# A nanobody against a DUF739 family protein

The binder covers a patch of helices and adjoining loops on a DUF739 family protein from Clostridium aminobutyricum, where acidic side chains lie among tyrosines and aliphatic residues. Every structure and effect described here comes from computation, not measurement.

Target sequence: MMIVDVKKLKEKIVQSNYTNDSFAKEIGMDQSTLYRKLKANGDTFMVREVYTIIEVLQLDQSEVGKIFFSENSHLRENQKGLNQ

Starting nanobody (VHH): QVQLQESGGGLVQAGGSLTLSCAVSGLTRRIYTLGWFRQAPGKEREFVAAIRWVLGFTYYTDSVKGRFTISRDNAKNTVFLQMNSLKPEDTAVYYCAAGRSVGGRETSGPEEYDYWGQGTQVTVSS

This is the structural model for those sequences.
């Protein structure tokens, strides 16, 4: 089951020298669409979008697991509280 | 500049095998797809196989499925085409190509590829 750690995803975007705007462009997504998906705790990312993100950020297997298949079962509750 | 260098072409008898290599060199741009195309005399260049560099997903034209295998060595920036059970109709110049398309974009169109090698001849005799 996919549980997205949005905080780690945003950190990786910055570490890869992207702004949210330039990252959205590189993955072929509107800025507003990217912002909405991040605000929804990553729950609305489509599989194709996840693959594109993995390619653009050049994530290895460990990073994919930490970002998209997080072991922290409390992330959804905490991310909803922080995304307001 | 990004440059692609094919090697491993040659003459082989029908039913034989051959491995092509494509080395990528030069200034790195974001390259997400590596592919092989081929062109027989008097014919249009046609898609053979492609691989998503990071994800490793592979794509093949129907006439080579089960006979050809594309693979990569990311540490050496090299892509390979293993060709088995070769037929005379596989005779062609084989071109390596690299593209910047991400996601689920079409990989079989030559217009999706920004960089091309010089080609290597494969000749399959009866």
């Amino acid at each position: 089951m996919m549980i997205v750690d949005v905080k780690k995803l945003k950190e990786k975007i910055v570490q890869s020298n992207y702004t949210n705007d330039s990252f959205a462009k590189e993955i072929g997504m509107d800025q507003s669409t990217l912002y909405r998906k991040l605000k929804a705790n990553g729950d609305t990312f489509m599989v194709r979008e996840v693959y594109t993100i993995i390619e653009v950020l050049q994530l290895d297997q460990s990073e994919v697991g930490k970002i998209f298949f997080s072991e922290n079962s409390h992330l959804r509750e905490n991310q909803k509280g922080l995304n307001q | 500049q990004v440059q692609l260098q094919e090697s491993g072409g040659g003459l082989v008898q029908a039913g034989g095998s051959l491995t092509l290599s494509c080395a990528v060199s030069g200034l790195t741009r974001r390259i997400y797809t590596l592919g092989w195309f081929r062109q027989a005399p008097g014919k249009e260049r046609e898609f053979v196989a492609a691989i998503r560099w990071v994800l490793g997903f592979t794509y093949y034209t129907d006439s080579v499925k089960g006979r050809f295998t594309i693979s990569r060595d990311n540490a050496k920036n090299t892509v390979f085409l293993q060709m088995n059970s070769l037929k005379p109709e596989d005779t062609a110049v084989y071109y390596c190509a690299a593209g910047r398309s991400v996601g689920g974009r079409e990989t079989s169109g030559p217009e999706e590829y920004d960089y091309w090698g010089q080609g290597t001849q494969v000749t399959v005799s009866s």

Numbering is sequential along each chain, not by an antibody scheme. The binder meets the target through three loops, CDR1, CDR2 and CDR3. Each mutant is made from, and compared with, the working design, meaning the best design so far.

## Aromatic contacts in CDR1 and CDR2

Problem: Does Y32R strengthen binding to the target?

Solution: No, predicted binding gets weaker. In CDR1, Y32 hydrogen-bonds to target E26 and rests against target E55 and V56. Arginine might seem suited to these acidic neighbours, yet the mutant cannot be placed reliably on the target. Positive charge here is apparently not enough by itself, and the working design is unchanged.

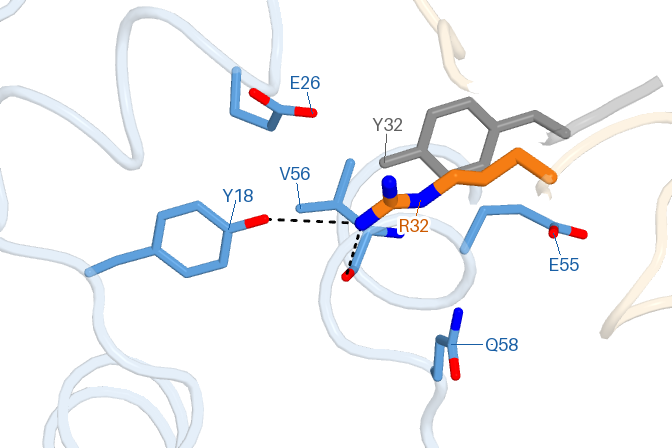
Y32R is shown with the old side chain gray, the new one orange, and target Y18, E26, E55, V56 and Q58 blue. Each close-up shows one of several predicted models, with close polar atoms joined by dashes; the description keeps to bonds found in a majority of the models.

Problem: Can F57S be regarded as beneficial for engaging the target?

Solution: No, it is predicted to be detrimental. In CDR2, F57 lies against target Y51, whereas the serine mutant has no dependable modelled position. A small polar side chain probably cannot replace the contact between two rings, so F57 stays.

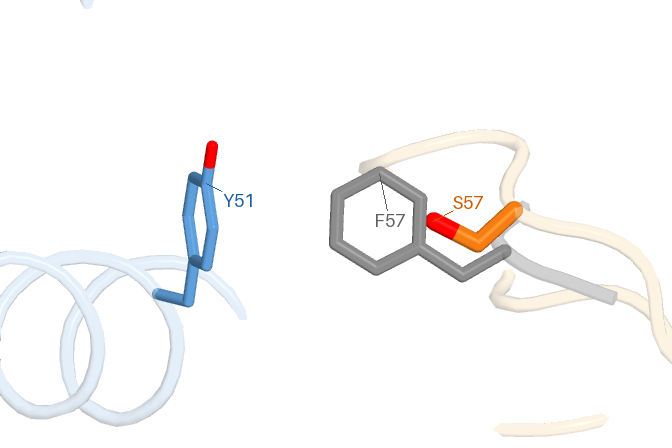
F57S is shown beside target Y51.

## The charge pair at target E55

Problem: Predict the effect of R52N on complex formation.

Solution: Complex formation is predicted to be disfavoured. R52 in CDR2 forms a salt bridge with target E55. Asparagine is shorter and neutral, so it cannot supply that charge pairing, and the mutant's placement is uncertain. The edit is dropped.

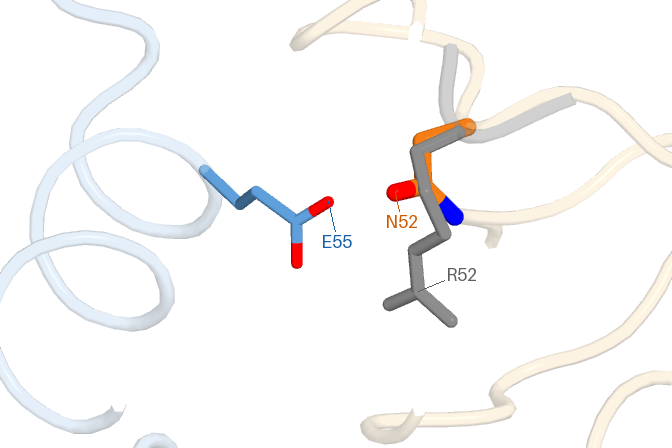
R52N is shown near target E55, with the mutant laid onto the earlier design's pose.

Problem: Does R52K strengthen binding to the target?

Solution: No, binding is expected to weaken. Lysine keeps the positive charge, but no trustworthy complex emerges. The bridge to target E55 may depend on arginine's longer reach and its flat guanidinium group, which can donate several hydrogen bonds. R52 stays.

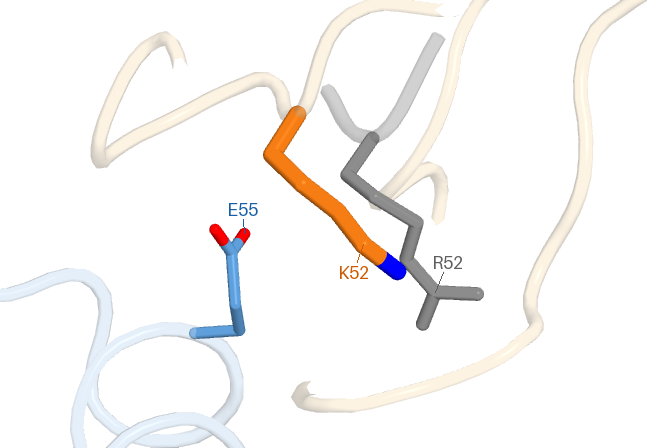
R52K is shown beside target E55.

## The loops around the target's central contact helix

Problem: Can Y32R/T33V/G103N be regarded as beneficial for engaging the target?

Solution: Yes, it is predicted to be beneficial, and it becomes the working design. R32 replaces tyrosine's hydrogen bond to target E26 with a salt bridge and lies along target E26 and E55, giving up target V56. Binder position 33 makes no lasting contact before or after. In CDR3, N103 keeps glycine's backbone hydrogen bond to target E55 and adds one to target T52. Since Y32R alone loses ground, one or both accompanying edits must matter.

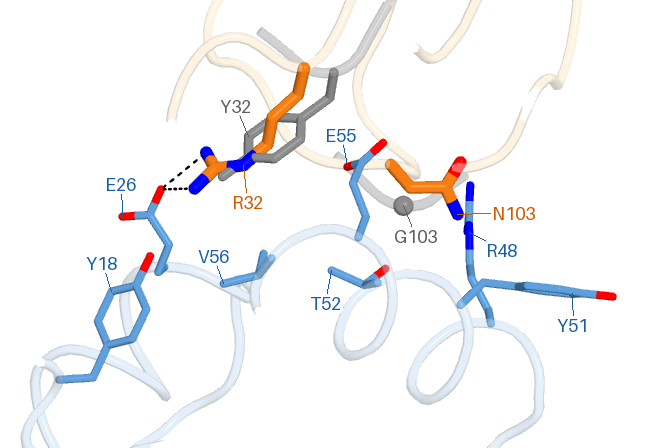
Y32R and G103N are shown with target residues including E26, T52, E55 and V56.

Problem: Predict the effect of R30S/V54I/N103G on complex formation.

Solution: Complex formation is predicted to be strongly disfavoured. In the working design, R30 pairs with target E26, V54 touches target E55, and N103 makes backbone hydrogen bonds to target T52 and E55. The mutant has no credible bound arrangement and is discarded. With all three loops edited, no single edit can be blamed.

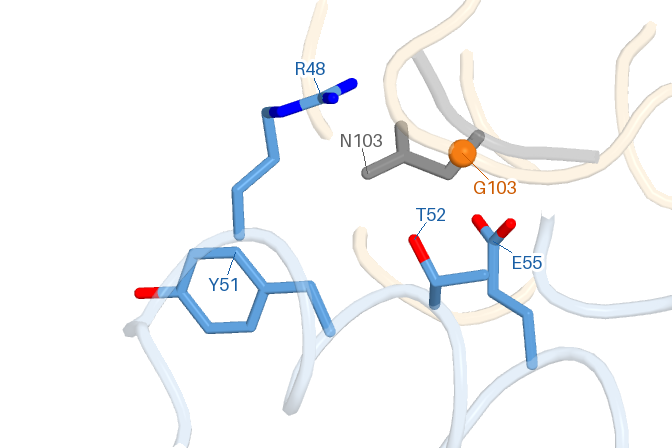
N103G is shown with target R48, Y51, T52 and E55.

Problem: Does L55M strengthen binding to the target?

Solution: No, predicted binding gets much weaker. L55 in CDR2 nestles against target Y51, I54 and E55. Methionine keeps the first two but loses E55, while binder N103 gains packing against target T52. Branched leucine probably fills this site better than a flexible, unbranched chain, and it is retained.

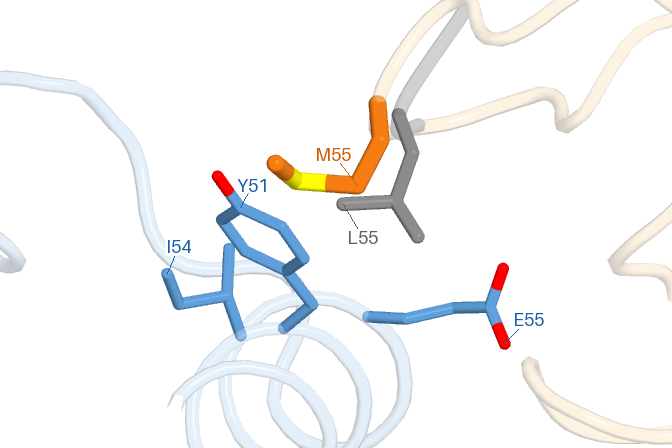
L55M is shown with target Y51, I54 and E55.

Problem: Can L55F be regarded as beneficial for engaging the target?

Solution: No, it is predicted to be highly detrimental. Leucine's fit against target Y51, I54 and E55 gives way to a complex too uncertain to interpret. Methionine and phenylalanine are both hydrophobic, so their losses suggest that shape matters here as well. L55 stays.

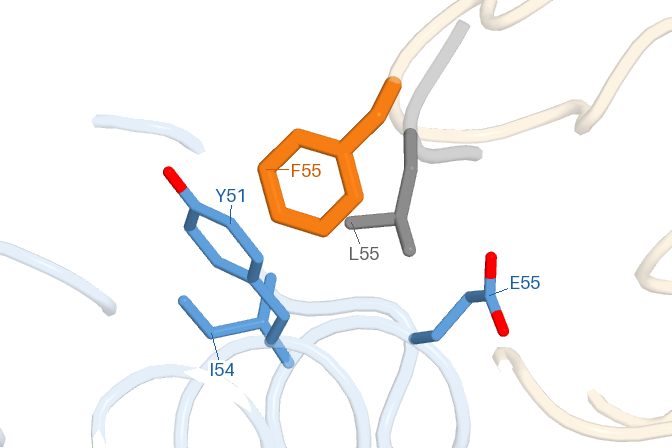
L55F is shown with target Y51, I54 and E55.

## CDR1 and the edges of the patch

Problem: Predict the effect of R30H/V54T/G104K on complex formation.

Solution: Complex formation is predicted to be strongly disfavoured. H30 loses arginine's salt bridge to target E26 and only grazes target Y18 and Q58. Binder position 54 shifts from target E55 to target I54 and Q58. G104 brushes target R48, whereas K104 holds no steady contact, perhaps because like charges repel. These effects cannot be separated, and none of the edits is kept.

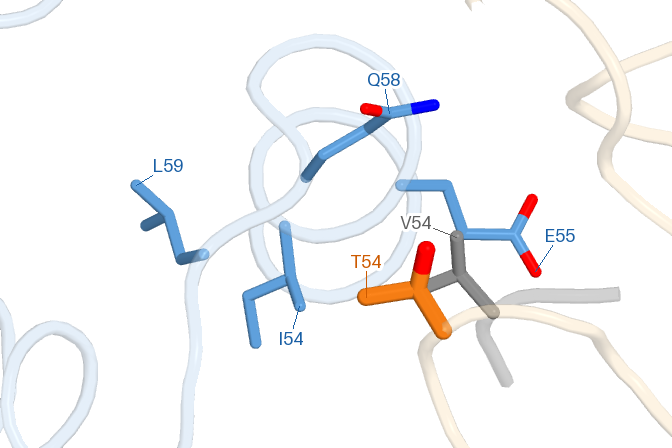
V54T is shown with target I54, E55, Q58 and L59.

Problem: Does R30F strengthen binding to the target?

Solution: Yes, predicted binding strengthens, and R30F joins the working design. The salt bridge to target E26 disappears, F30 only skims target Y18 and E26, and binder R29 loses a backbone hydrogen bond to target Q58. These contacts do not explain the gain, although the bridge may be dispensable because binder R32 also pairs with target E26.

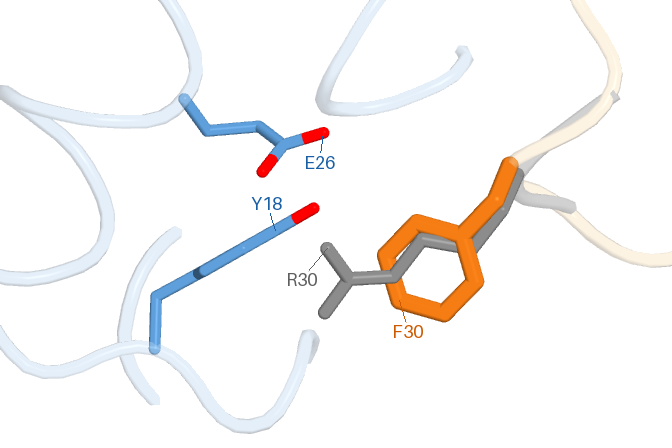
R30F is shown with target Y18 and E26.

## The CDR3 backbone

Problem: Can N103G be regarded as beneficial for engaging the target?

Solution: No, it is predicted to be detrimental. In this comparison, asparagine and glycine both make a backbone hydrogen bond to target E55. Elsewhere, binder R29 regains its bond to target Q58 but stops packing against target Y18. Glycine may leave the loop too flexible, though the local contacts do not establish that. N103 stays.

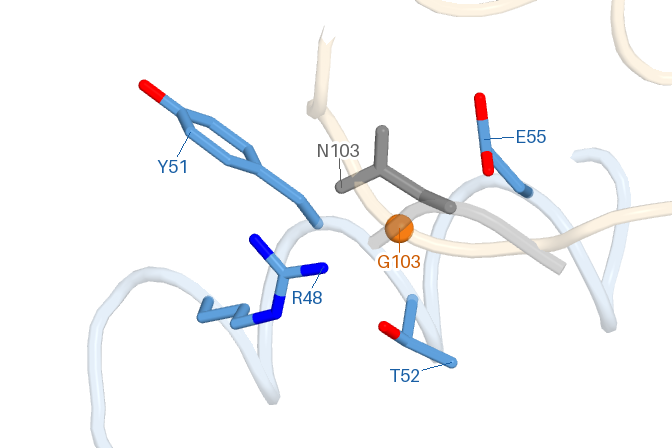
N103G is shown with target R48, Y51, T52 and E55.

Problem: Predict the effect of G104A on complex formation.

Solution: Complex formation is predicted to be strongly disfavoured. G104 only brushes target R48, and alanine makes no persistent contact. However, target E55 loses both its packing with binder R32 and its backbone hydrogen bond with binder N103. Glycine may permit a loop shape or close approach that even a methyl group disturbs, so it is kept.

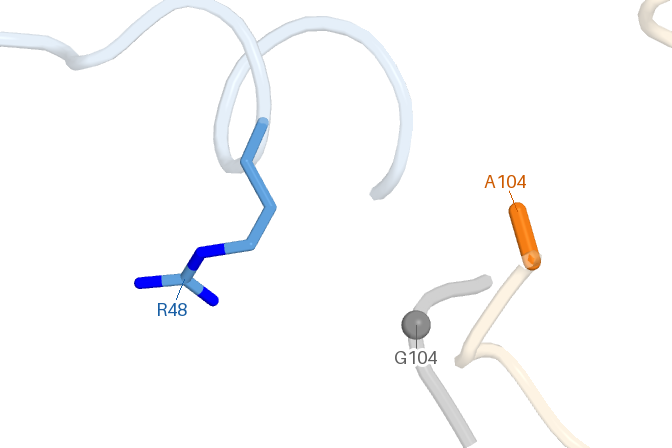
G104A is shown beside target R48.

## The base of CDR1 and the neighbouring loops

Problem: Does L34F strengthen binding to the target?

Solution: Yes, binding is predicted to strengthen, and L34F is carried forward. Neither leucine nor phenylalanine at this CDR1 position touches the target consistently, so direct contacts offer no explanation. The larger side chain might support the loops from within the nanobody.

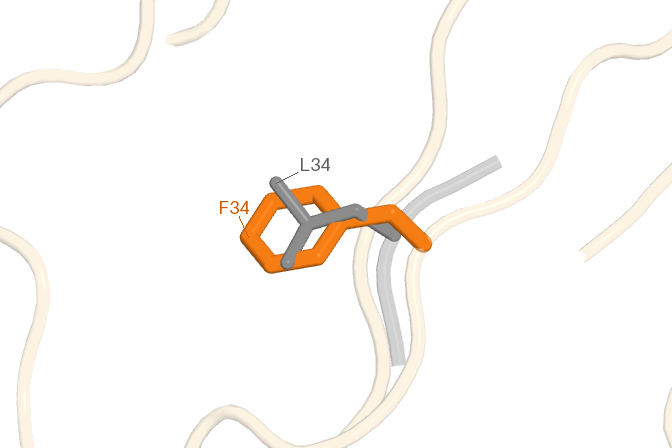
L34F is shown with no target residue close enough to be drawn.

Problem: Can R52L/L55M/N103Y be regarded as beneficial for engaging the target?

Solution: No, it is predicted to be highly detrimental. All three original residues meet target E55: R52 by a salt bridge, L55 by packing and N103 by a backbone hydrogen bond. The mutant cannot be positioned with confidence and is set aside. The loss agrees with earlier edits at these positions, but each edit's share is unknown.

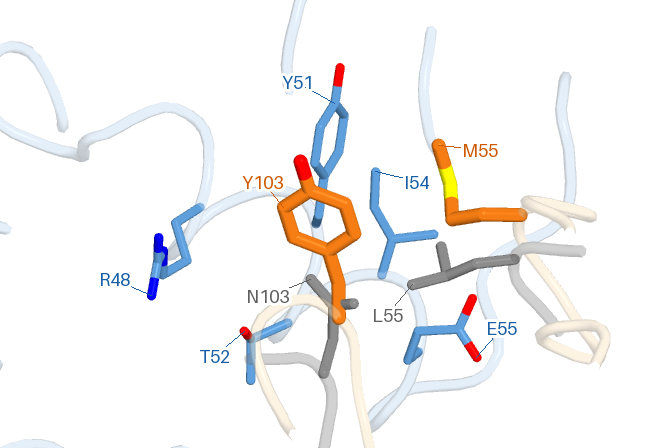
L55M and N103Y are shown with target R48, Y51, T52, I54 and E55.

## CDR3 at target T52

Problem: Predict the effect of N103G on complex formation, now that the binder carries F34.

Solution: Complex formation is again predicted to be disfavoured. Here N103 makes backbone hydrogen bonds to target T52 and E55, and glycine keeps only the latter. Because these bonds involve the backbone, asparagine plausibly helps by shaping the loop, which would also fit the earlier N103G result. N103 remains.

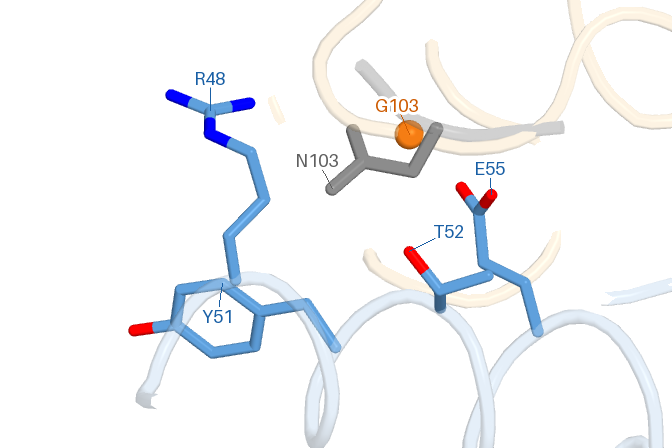
N103G is shown with target R48, Y51, T52 and E55.

Problem: Does V102P strengthen binding to the target?

Solution: No, modelled binding gets weaker. V102 sits against target T52, whereas proline makes only glancing contact with target E26, T52, E55 and V56. Binder N103 picks up packing against target T52, apparently without making up for the loss of valine's branched side chain. V102 stays.

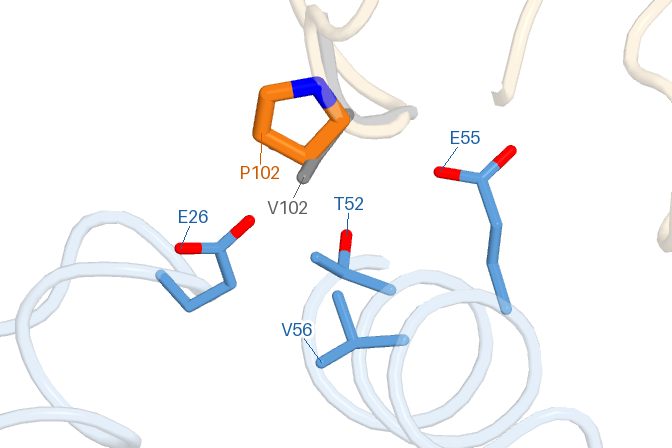
V102P is shown with target E26, T52, E55 and V56.

## CDR1 at target S16 and Y18

Problem: Can R29Y be regarded as beneficial for engaging the target?

Solution: No, it is predicted to be highly detrimental. R29 hydrogen-bonds to the backbone of target S16 and lies against target Y18. Tyrosine trades both for a backbone hydrogen bond to target Q58. Arginine's long chain and hydrogen-donating tip probably let it reach the backbone while covering the ring, and it is retained.

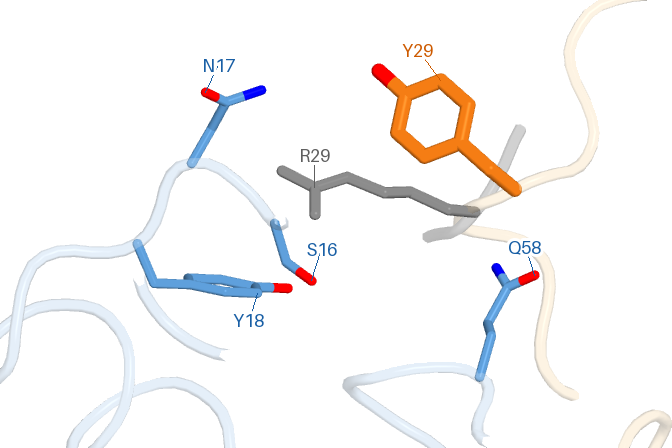
R29Y is shown with target S16, N17, Y18 and Q58.

Problem: Predict the effect of R29S/F30S/N103G on complex formation.

Solution: Complex formation is predicted to be strongly disfavoured. The edits shrink R29, which meets target S16 and Y18; F30, which skims target Y18 and E26; and N103, which bonds to target T52 and E55. No reliable complex results, so the individual effects are unresolved. The working design is unchanged.

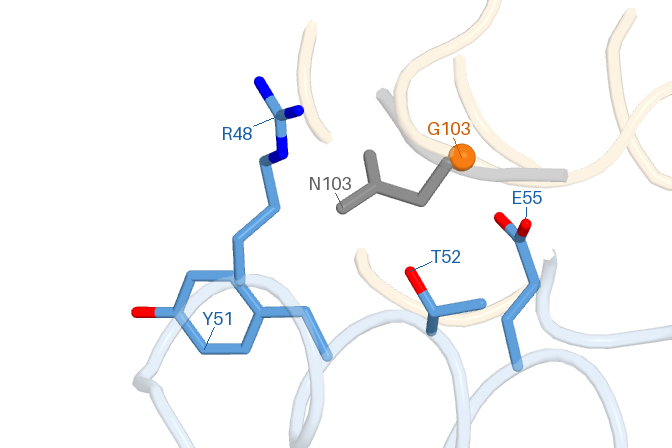
N103G is shown with target R48, Y51, T52 and E55.

## The whole interface

The best design overall carries R30F/Y32R/T33V/L34F/G103N. It is predicted to bind far better than the starting nanobody, with moderate confidence in the modelled interface.

Final sequence: QVQLQESGGGLVQAGGSLTLSCAVSGLTRFIRVFGWFRQAPGKEREFVAAIRWVLGFTYYTDSVKGRFTISRDNAKNTVFLQMNSLKPEDTAVYYCAAGRSVNGRETSGPEEYDYWGQGTQVTVSS

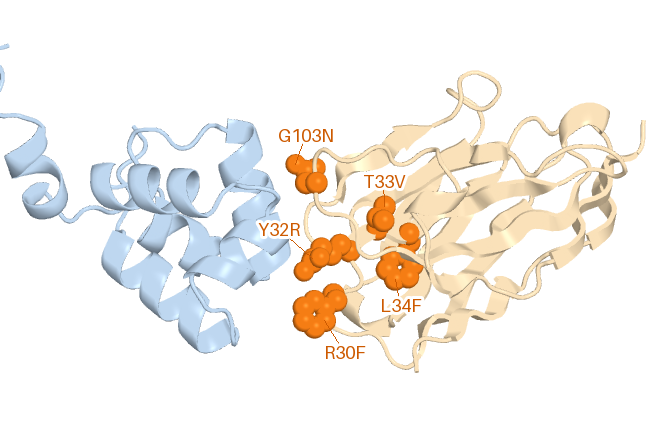
The whole final complex is shown with the target pale blue, the binder pale orange, and side chains that differ from the start as orange spheres.

The predictions favour a binder that surrounds target E55, with a salt bridge from R52, packing from R32, V54 and L55, and a backbone hydrogen bond from N103. Binder R32 also pairs with target E26, although it is favoured in the company of V33 and N103 and not alone. A further arginine, binder R29, suits target S16 and Y18.

The favoured nonpolar contacts are leucine at binder position 55 against target Y51 and I54, phenylalanine at 57 against target Y51, and valine at 102 against target T52. Asparagine at binder position 103 and glycine at 104 appear to preserve the shape of CDR3. Phenylalanine is favoured at binder positions 30 and 34, for reasons the contacts do not reveal.

The predictions argue against shrinking binder F57, putting proline at 102, returning 103 to glycine or exchanging R29 for tyrosine. They also warn against assuming that similar residues are interchangeable on this surface: R52K weakens predicted binding, and L55M and G104A weaken it greatly.